A tyrosine flanked by isoleucines is the only aromatic residue in this binding site, which lies on a helix-turn-helix protein from Selenomonadaceae.

Target sequence, possibly one domain of the protein: MNDIRKYIDKKAKTDPEIYDRIVKESSNLDIAIALQNFRQSYGLSQREFANIVAKPQSTIARIENGNMSPSTKTLTEIASKFNKRVKFDFV

Starting design, a 67-residue minibinder with three helices: SEERIERAIARGLAQALRLLRVRPRRPSEREIQAVVRDMLRALRDGGGDPEEAAPAVREVLRALRAQ

Predicted structure:
Amino acid sequence: MNDIRKYIDKKAKTDPEIYDRIVKESSNLDIAIALQNFRQSYGLSQREFANIVAKPQSTIARIENGNMSPSTKTLTEIASKFNKRVKFDFV
Amino acid sequence: SEERIERAIARGLAQALRLLRVRPRRPSEREIQAVVRDMLRALRDGGGDPEEAAPAVREVLRALRAQ
Repeated sequence: MNDIRKYIDKKAKTDPEIYDRIVKESSNLDIAIALQNFRQSYGLSQREFANIVAKPQSTIARIENGNMSPSTKTLTEIASKFNKRVKFDFV
Repeated sequence: SEERIERAIARGLAQALRLLRVRPRRPSEREIQAVVRDMLRALRDGGGDPEEAAPAVREVLRALRAQ
């Protein structure tokens, strides 16, 4: 069984930016999952959630699909509508 | 375009790394299909033609098979 890391290392020889792209996509996926779990914890559809946080439904969908990187300001605004705060950890 | 294809590859590899982090074992067919579906959706949402994704899908499948 080969490590997918070895494949990435090989590709990095011809595409040195690949690590940065992977990190960016991984970050978008982490945020997407976190927002989806937050919304689902209230049993809300994307449309209902978007109405509550005063954002377009398309914006919520893009974040949850990993296609948009929201600012920390956006995340804190969303959380405040539910009387919550955003906690950040470096891992 | 080339940028959209490069993003699709990076997205697929990011998903693959997440799978291996949680379960360090050979991916199942269902897990592989989920990665491919996400890659195609990401390309389409970026305005790309899904048929442009074939090289990216092949590369990610090759990486997953190397497991």

All structures and outcomes here are computed rather than measured. Each step changes binder residues in the baseline, the best design so far.

## Step 1: Arg37 and Glu51

Arg37 in helix 2 and Glu51 in helix 3 make no lasting target contact. What happens with glutamate in place of Arg37 and arginine in place of Glu51?

Result: The pair is predicted to be helpful and enters the baseline. Neither new residue engages the target, so contacts do not explain the gain.

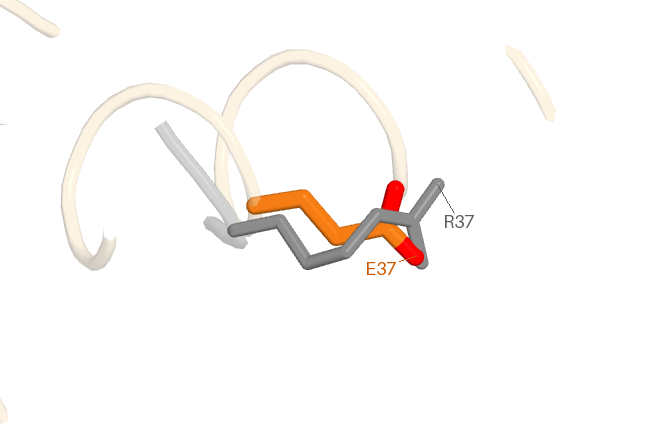
Glutamate in place of Arg37, old side chain gray and new orange, with no target residue (otherwise blue) near enough to draw. Dashes in these pictures mark polar contacts in a single prediction; the discussion ignores those that don't recur across predictions.

## Step 2: Leu20

Leu20 in helix 1 rests against target Ile4. How does proline fare in its place?

Result: Predicted affinity is far lower. Pro20 only grazes target Met1, probably giving up a hydrophobic contact and distorting the helix.

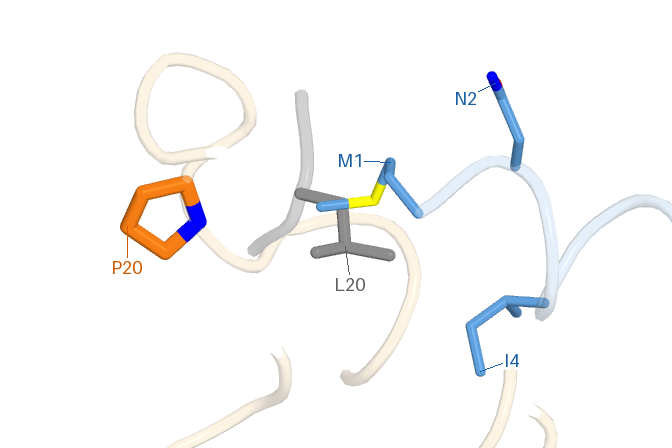
Proline in place of Leu20, with target Met1, Asn2 and Ile4.

## Step 3: Arg11 and Pro27

Arg11 in helix 1 forms a salt bridge with target Glu25, touches target Leu29, and hydrogen-bonds to the target backbone at Asn65 and Gly66. Pro27, in a loop, has no regular target partner. What about lysine in place of Arg11 and tyrosine in place of Pro27?

Result: The calculation strongly disfavors the pair. No reliable bound arrangement emerges, and this step cannot separate the two effects.

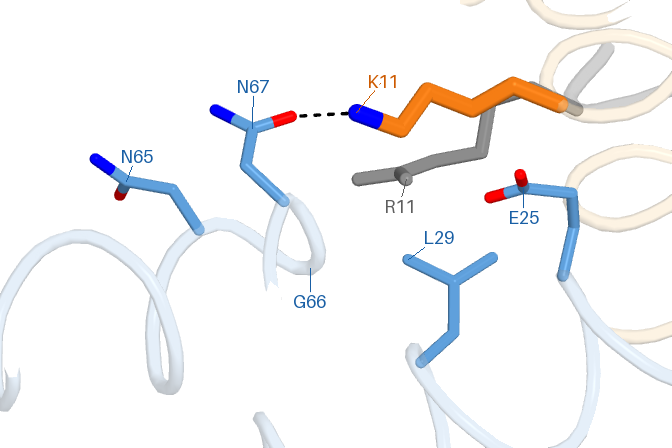
Lysine in place of Arg11, with target Glu25, Leu29, Asn65 and Gly66.

## Step 4: Ala16 and Leu64

Ala16 in helix 1 sits against target Ile4, which Leu64 in helix 3 brushes. What follows from serine in place of Ala16 and valine in place of Leu64?

Result: Together they are predicted to be very harmful. Val64 meets target Ile4, but Ser16 hardly does. A polar hydroxyl may suit this hydrophobic patch poorly.

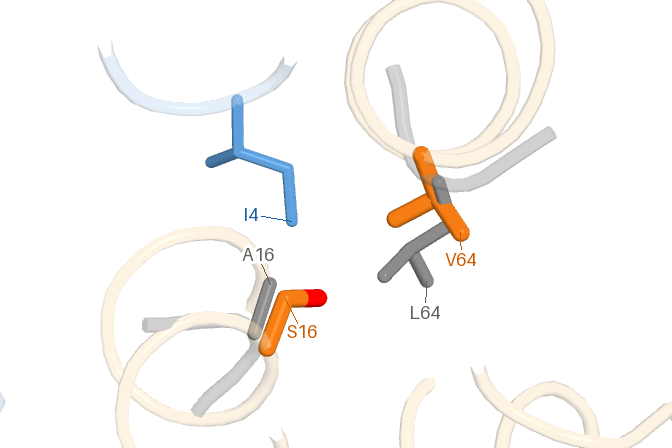
Serine in place of Ala16 and valine in place of Leu64, with target Ile4.

## Step 5: Leu61

Leu61 in helix 3 has no persistent target contact. Does alanine in its place matter?

Result: The change is computed to be favorable and is kept. Ala61 also stays off the interface, but binder Leu13 now reaches target Ile18, perhaps because the helices settle differently.

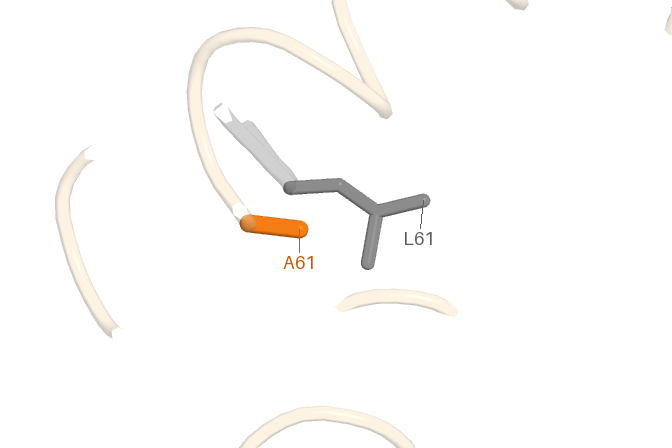
Alanine in place of Leu61, with no target residue near enough to draw.

## Step 6: Pro27

The loop residue Pro27 still lacks a steady target partner. What does tyrosine in its place do alone?

Result: It is predicted to be highly damaging. Tyr27 finds no partner either, while binder Leu20 and Gln67 lose their packing against target Ile4. Proline may set a loop shape that positions the helices.

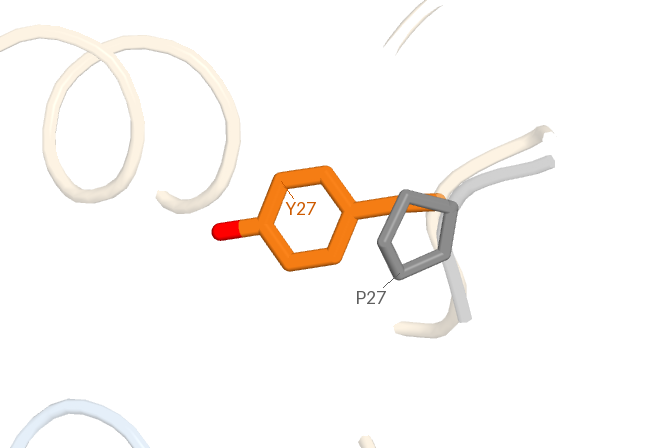
Tyrosine in place of Pro27, with no target residue near enough to draw.

## Step 7: Arg11 and Ala63

Arg11 pairs with target Glu25, and Ala63 in helix 3 touches target Tyr7. How do lysine in place of Arg11 and lysine in place of Ala63 fare?

Result: Predicted affinity is much lower. Lys11 hydrogen-bonds to target Asn65 and Asn67 but lacks the salt bridge, and Lys63 meets target Ile4 instead of Tyr7. Either shift could contribute.

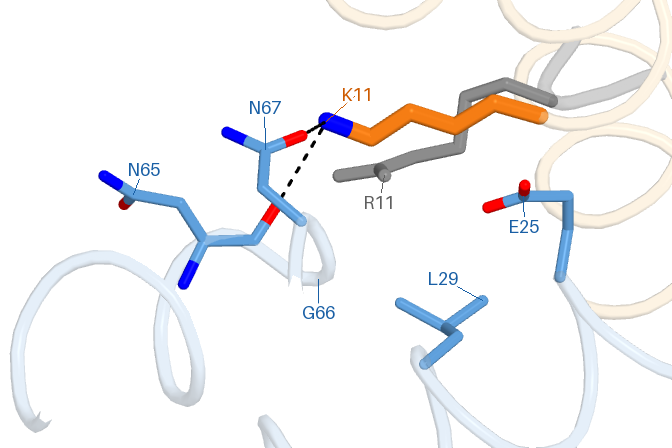
Lysine in place of Arg11, with target Glu25, Asn65 and Asn67.

## Step 8: Arg41 and Asp45

In helix 2, Arg41 has no lasting target contact, while Asp45 hydrogen-bonds to target Asn67. What about glutamate in place of Arg41 and asparagine in place of Asp45?

Result: The pair is disfavored by the calculation. Asn45 touches target Asn67 without the hydrogen bond, possibly because an amide is a weaker acceptor, though the charge reversal may also matter.

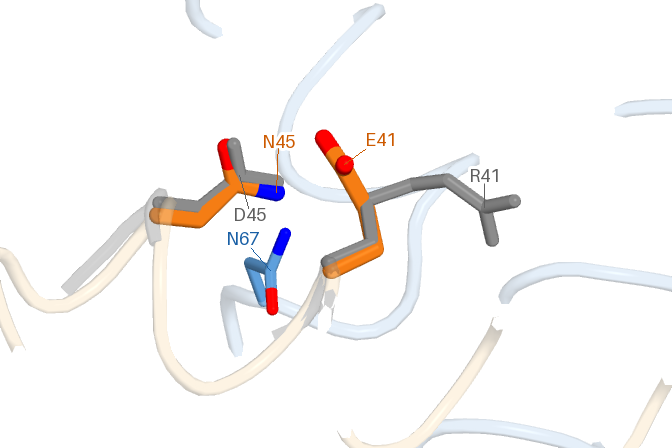
Glutamate in place of Arg41 and asparagine in place of Asp45, with target Asn67.

## Step 9: Arg11 and Ala14

Arg11 links target Glu25 to a target loop, and one turn along, Ala14 lies against target Glu25 and Ser26. What comes of asparagine in place of Arg11 and histidine in place of Ala14?

Result: This is computed to be very unfavorable, and the binder's placement becomes uncertain. Asparagine may be too short, histidine too bulky, or both.

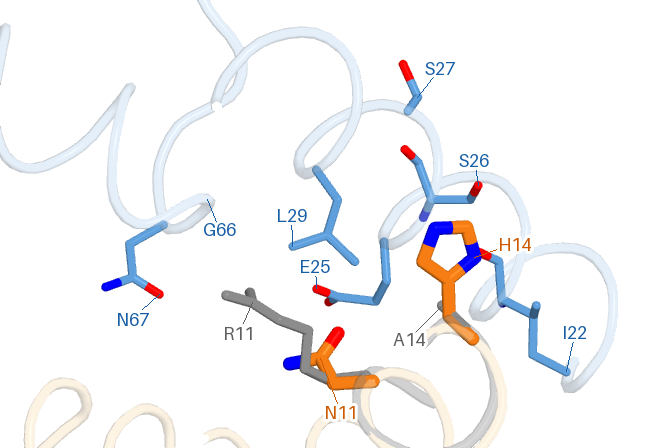
Asparagine in place of Arg11 and histidine in place of Ala14, overlaid on the earlier pose, with target Glu25, Ser26 and Leu29.

## Step 10: Leu20 and Leu64

Both leucines touch target Ile4. What happens with phenylalanine in place of both Leu20 and Leu64?

Result: The pair is predicted to be tolerated, with about the same standing, and the baseline stays. Phe64 still meets target Ile4, whereas Phe20 loses steady contact. New contacts, including binder Val60 against target Tyr7, may compensate.

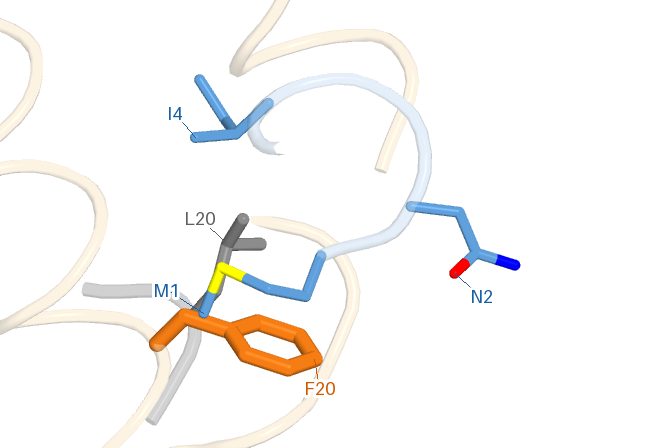
Phenylalanine in place of Leu20, with target Met1, Asn2 and Ile4.

## Step 11: Ala14 and Leu64

Ala14 contacts target Glu25 and Ser26, and Leu64 contacts target Ile4. How about glycine in place of Ala14 and isoleucine in place of Leu64?

Result: The calculation heavily disfavors them. Ile64 retains its partner, but Gly14 only skims target Ile22 and Ser26, and binder Arg11 loses its salt bridge. Glycine may leave a gap and loosen the helix, although its effect is not isolated.

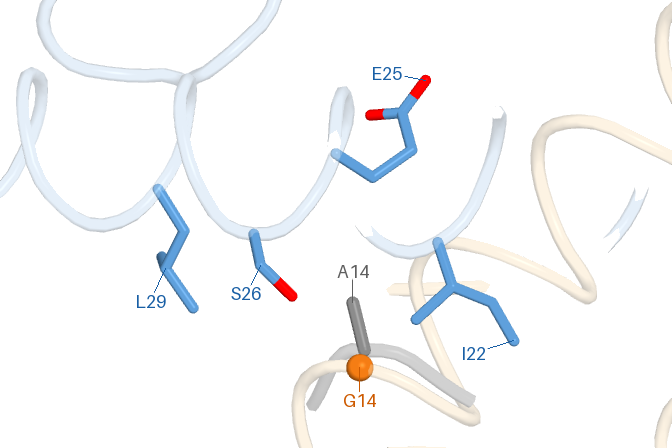
Glycine in place of Ala14, with target Ile22, Glu25 and Ser26.

## Step 12: Arg11

Arg11 reaches target Glu25, Leu29, Asn65 and Gly66. What does lysine in its place do alone?

Result: It is predicted to be very harmful. Lys11 still contacts target Glu25 and Asn65 but loses the salt bridge and the other partners. Arginine's broad, branched tip probably joins groups that a single amine cannot.

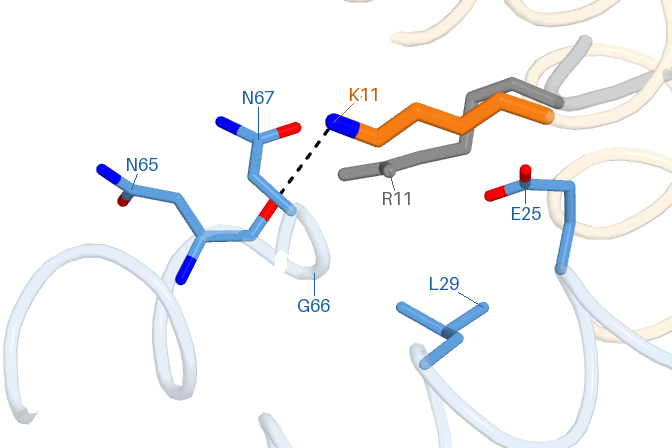
Lysine in place of Arg11, with target Glu25, Leu29, Asn65 and Gly66.

## Step 13: Ile9, Ala63 and Leu64

Ile9 in helix 1, Ala63 and Leu64 touch target Lys11, Tyr7 and Ile4, respectively. What follows from valine in place of Ile9, glutamate in place of Ala63 and threonine in place of Leu64?

Result: The trio is predicted to be severely damaging, leaving no dependable model of the complex. The polar replacements may clash with the hydrophobic character of the patch facing helix 3.

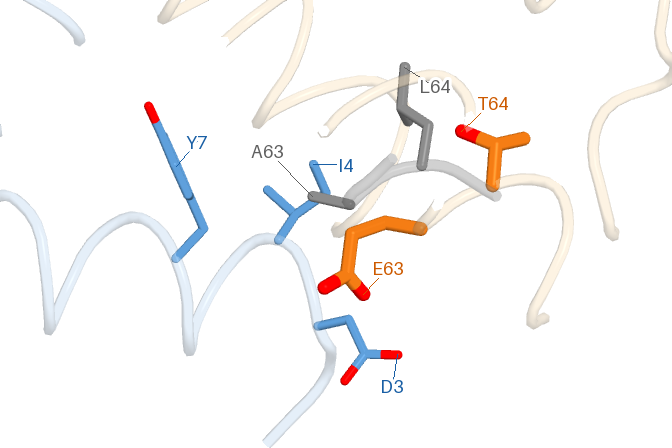
Glutamate in place of Ala63 and threonine in place of Leu64, overlaid on the earlier pose, with target Asp3, Ile4 and Tyr7.

## Step 14: Arg11, Gln15 and Asp45

Arg11 pairs with target Glu25, Gln15 in helix 1 touches target Leu29, and Asp45 bonds to target Asn67. What about lysine in place of Arg11, leucine in place of Gln15 and asparagine in place of Asp45?

Result: Predicted affinity is lower. Lys11 again lacks the salt bridge, Leu15 keeps its partner, and Asn45 scarcely reaches target Asn67. Contacts do not explain why the drop is milder than with lysine alone.

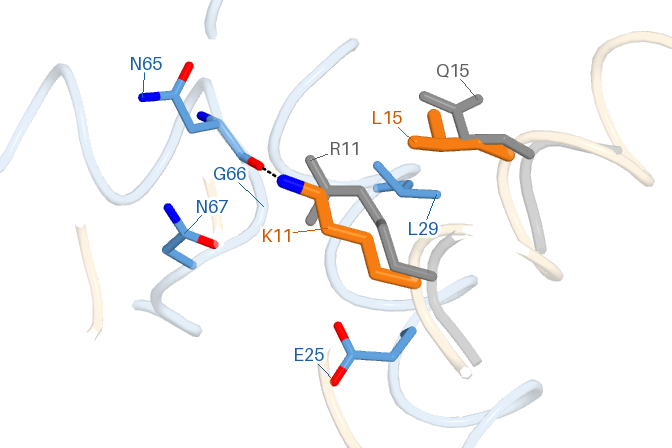
Lysine in place of Arg11 and leucine in place of Gln15, with target Glu25, Leu29 and Asn65.

## Step 15: Ile9, Arg18 and Gly48

Ile9 touches target Lys11. Arg18 in helix 1 meets target Leu29 and forms a salt bridge with target Asp30, while the loop residue Gly48 has no regular partner. How do valine in place of Ile9, tyrosine in place of Arg18 and valine in place of Gly48 fare?

Result: The set is predicted to be advantageous and joins the baseline. Neither valine steadily contacts the target. Tyr18 covers target Leu29 and Ile33, and binder Arg21 takes over the salt bridge. Added hydrophobic cover with the charge still paired may explain the gain, though no change is isolated.

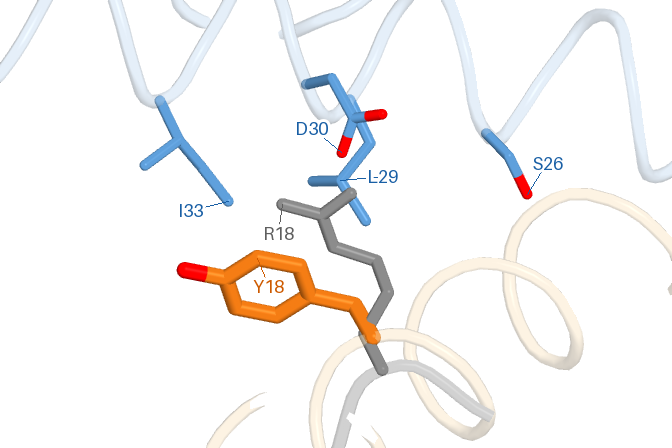
Tyrosine in place of Arg18, with target Leu29, Asp30 and Ile33.

## Step 16: Gln15 and Leu20

Gln15 lies against target Leu29, and Leu20 against target Ile4. What comes of leucine in place of Gln15 and proline in place of Leu20?

Result: The combination is computed to be highly unfavorable. Leu15 retains its contact, but Pro20 meets target Met1 instead, and binder Gln67 loses its hydrogen bonds to the target backbone. Given step 2, proline is the likelier cause.

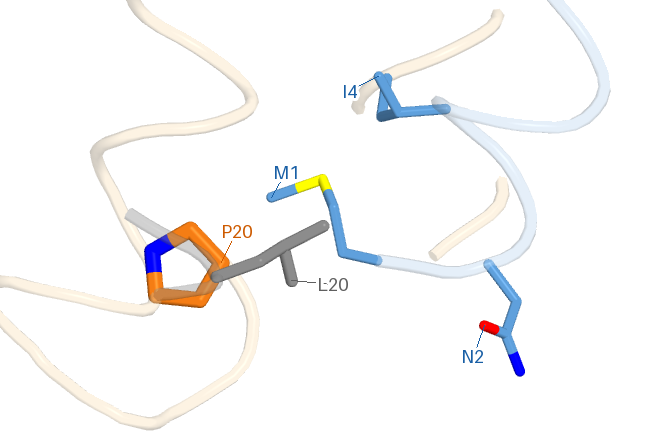
Proline in place of Leu20, with target Met1, Asn2 and Ile4.

## Step 17: Tyr18 and Leu64

Tyr18 covers target Leu29 and Ile33, and Leu64 touches target Ile4. What happens with phenylalanine in place of both Tyr18 and Leu64?

Result: The pair is predicted to be harmful. Both rings keep those partners, but binder Leu17 loses target Ile8 and binder Leu20 loses target Ile4. The missing hydroxyl or the bulkier Phe64 may shift the fit.

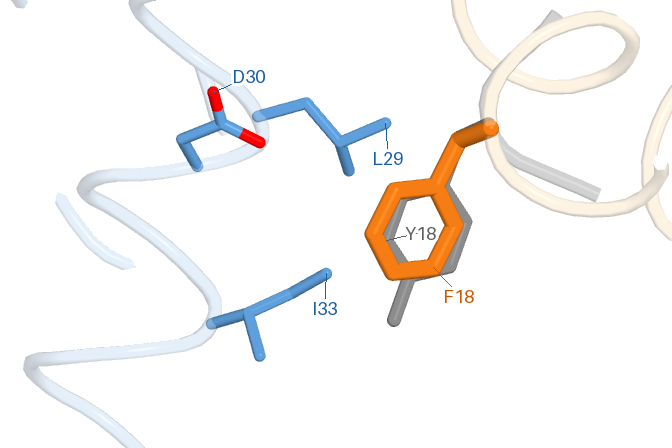
Phenylalanine in place of Tyr18, with target Leu29, Asp30 and Ile33.

## What the target asks of a binder

The best design carries the changes from steps 1, 5 and 15, and its predicted affinity is far higher than at the start.

Final sequence: SEERIERAVARGLAQALYLLRVRPRRPSEREIQAVVEDMLRALRDGGVDPREAAPAVREVARALRAQ

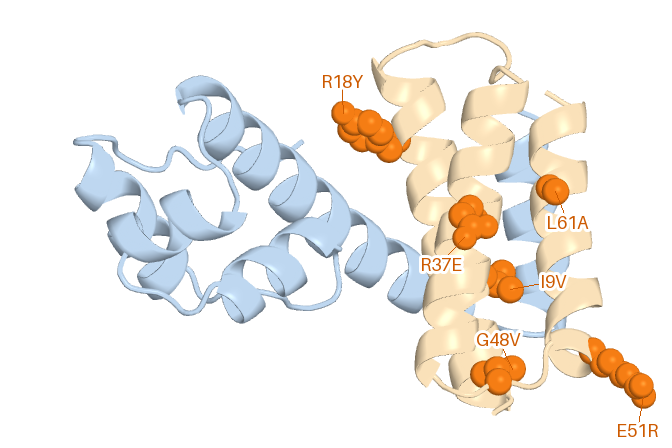
The final complex, target pale blue and binder pale orange, with side chains that differ from the start as orange spheres.

The predictions favor an interface carried by binder helix 1. Position 11 calls for arginine, linking target Glu25 to the backbone of target Asn65 and Gly66. Alanine appears to suit the close contacts at binder positions 14 and 16, and aspartate at 45 is preferred to asparagine, although these are tested only in combinations. The favored design also sets Tyr18 over target Leu29 and Ile33, with binder Arg21 pairing with target Asp30.

Around target Ile4, Tyr7 and Ile8, the models favor nonpolar side chains, supplied by binder Leu13, Leu17, Leu20, Ala63 and Leu64. They argue most clearly against lysine at binder position 11, proline at 20 and tyrosine in place of Pro27, and more tentatively against polar residues at 16, 63 and 64.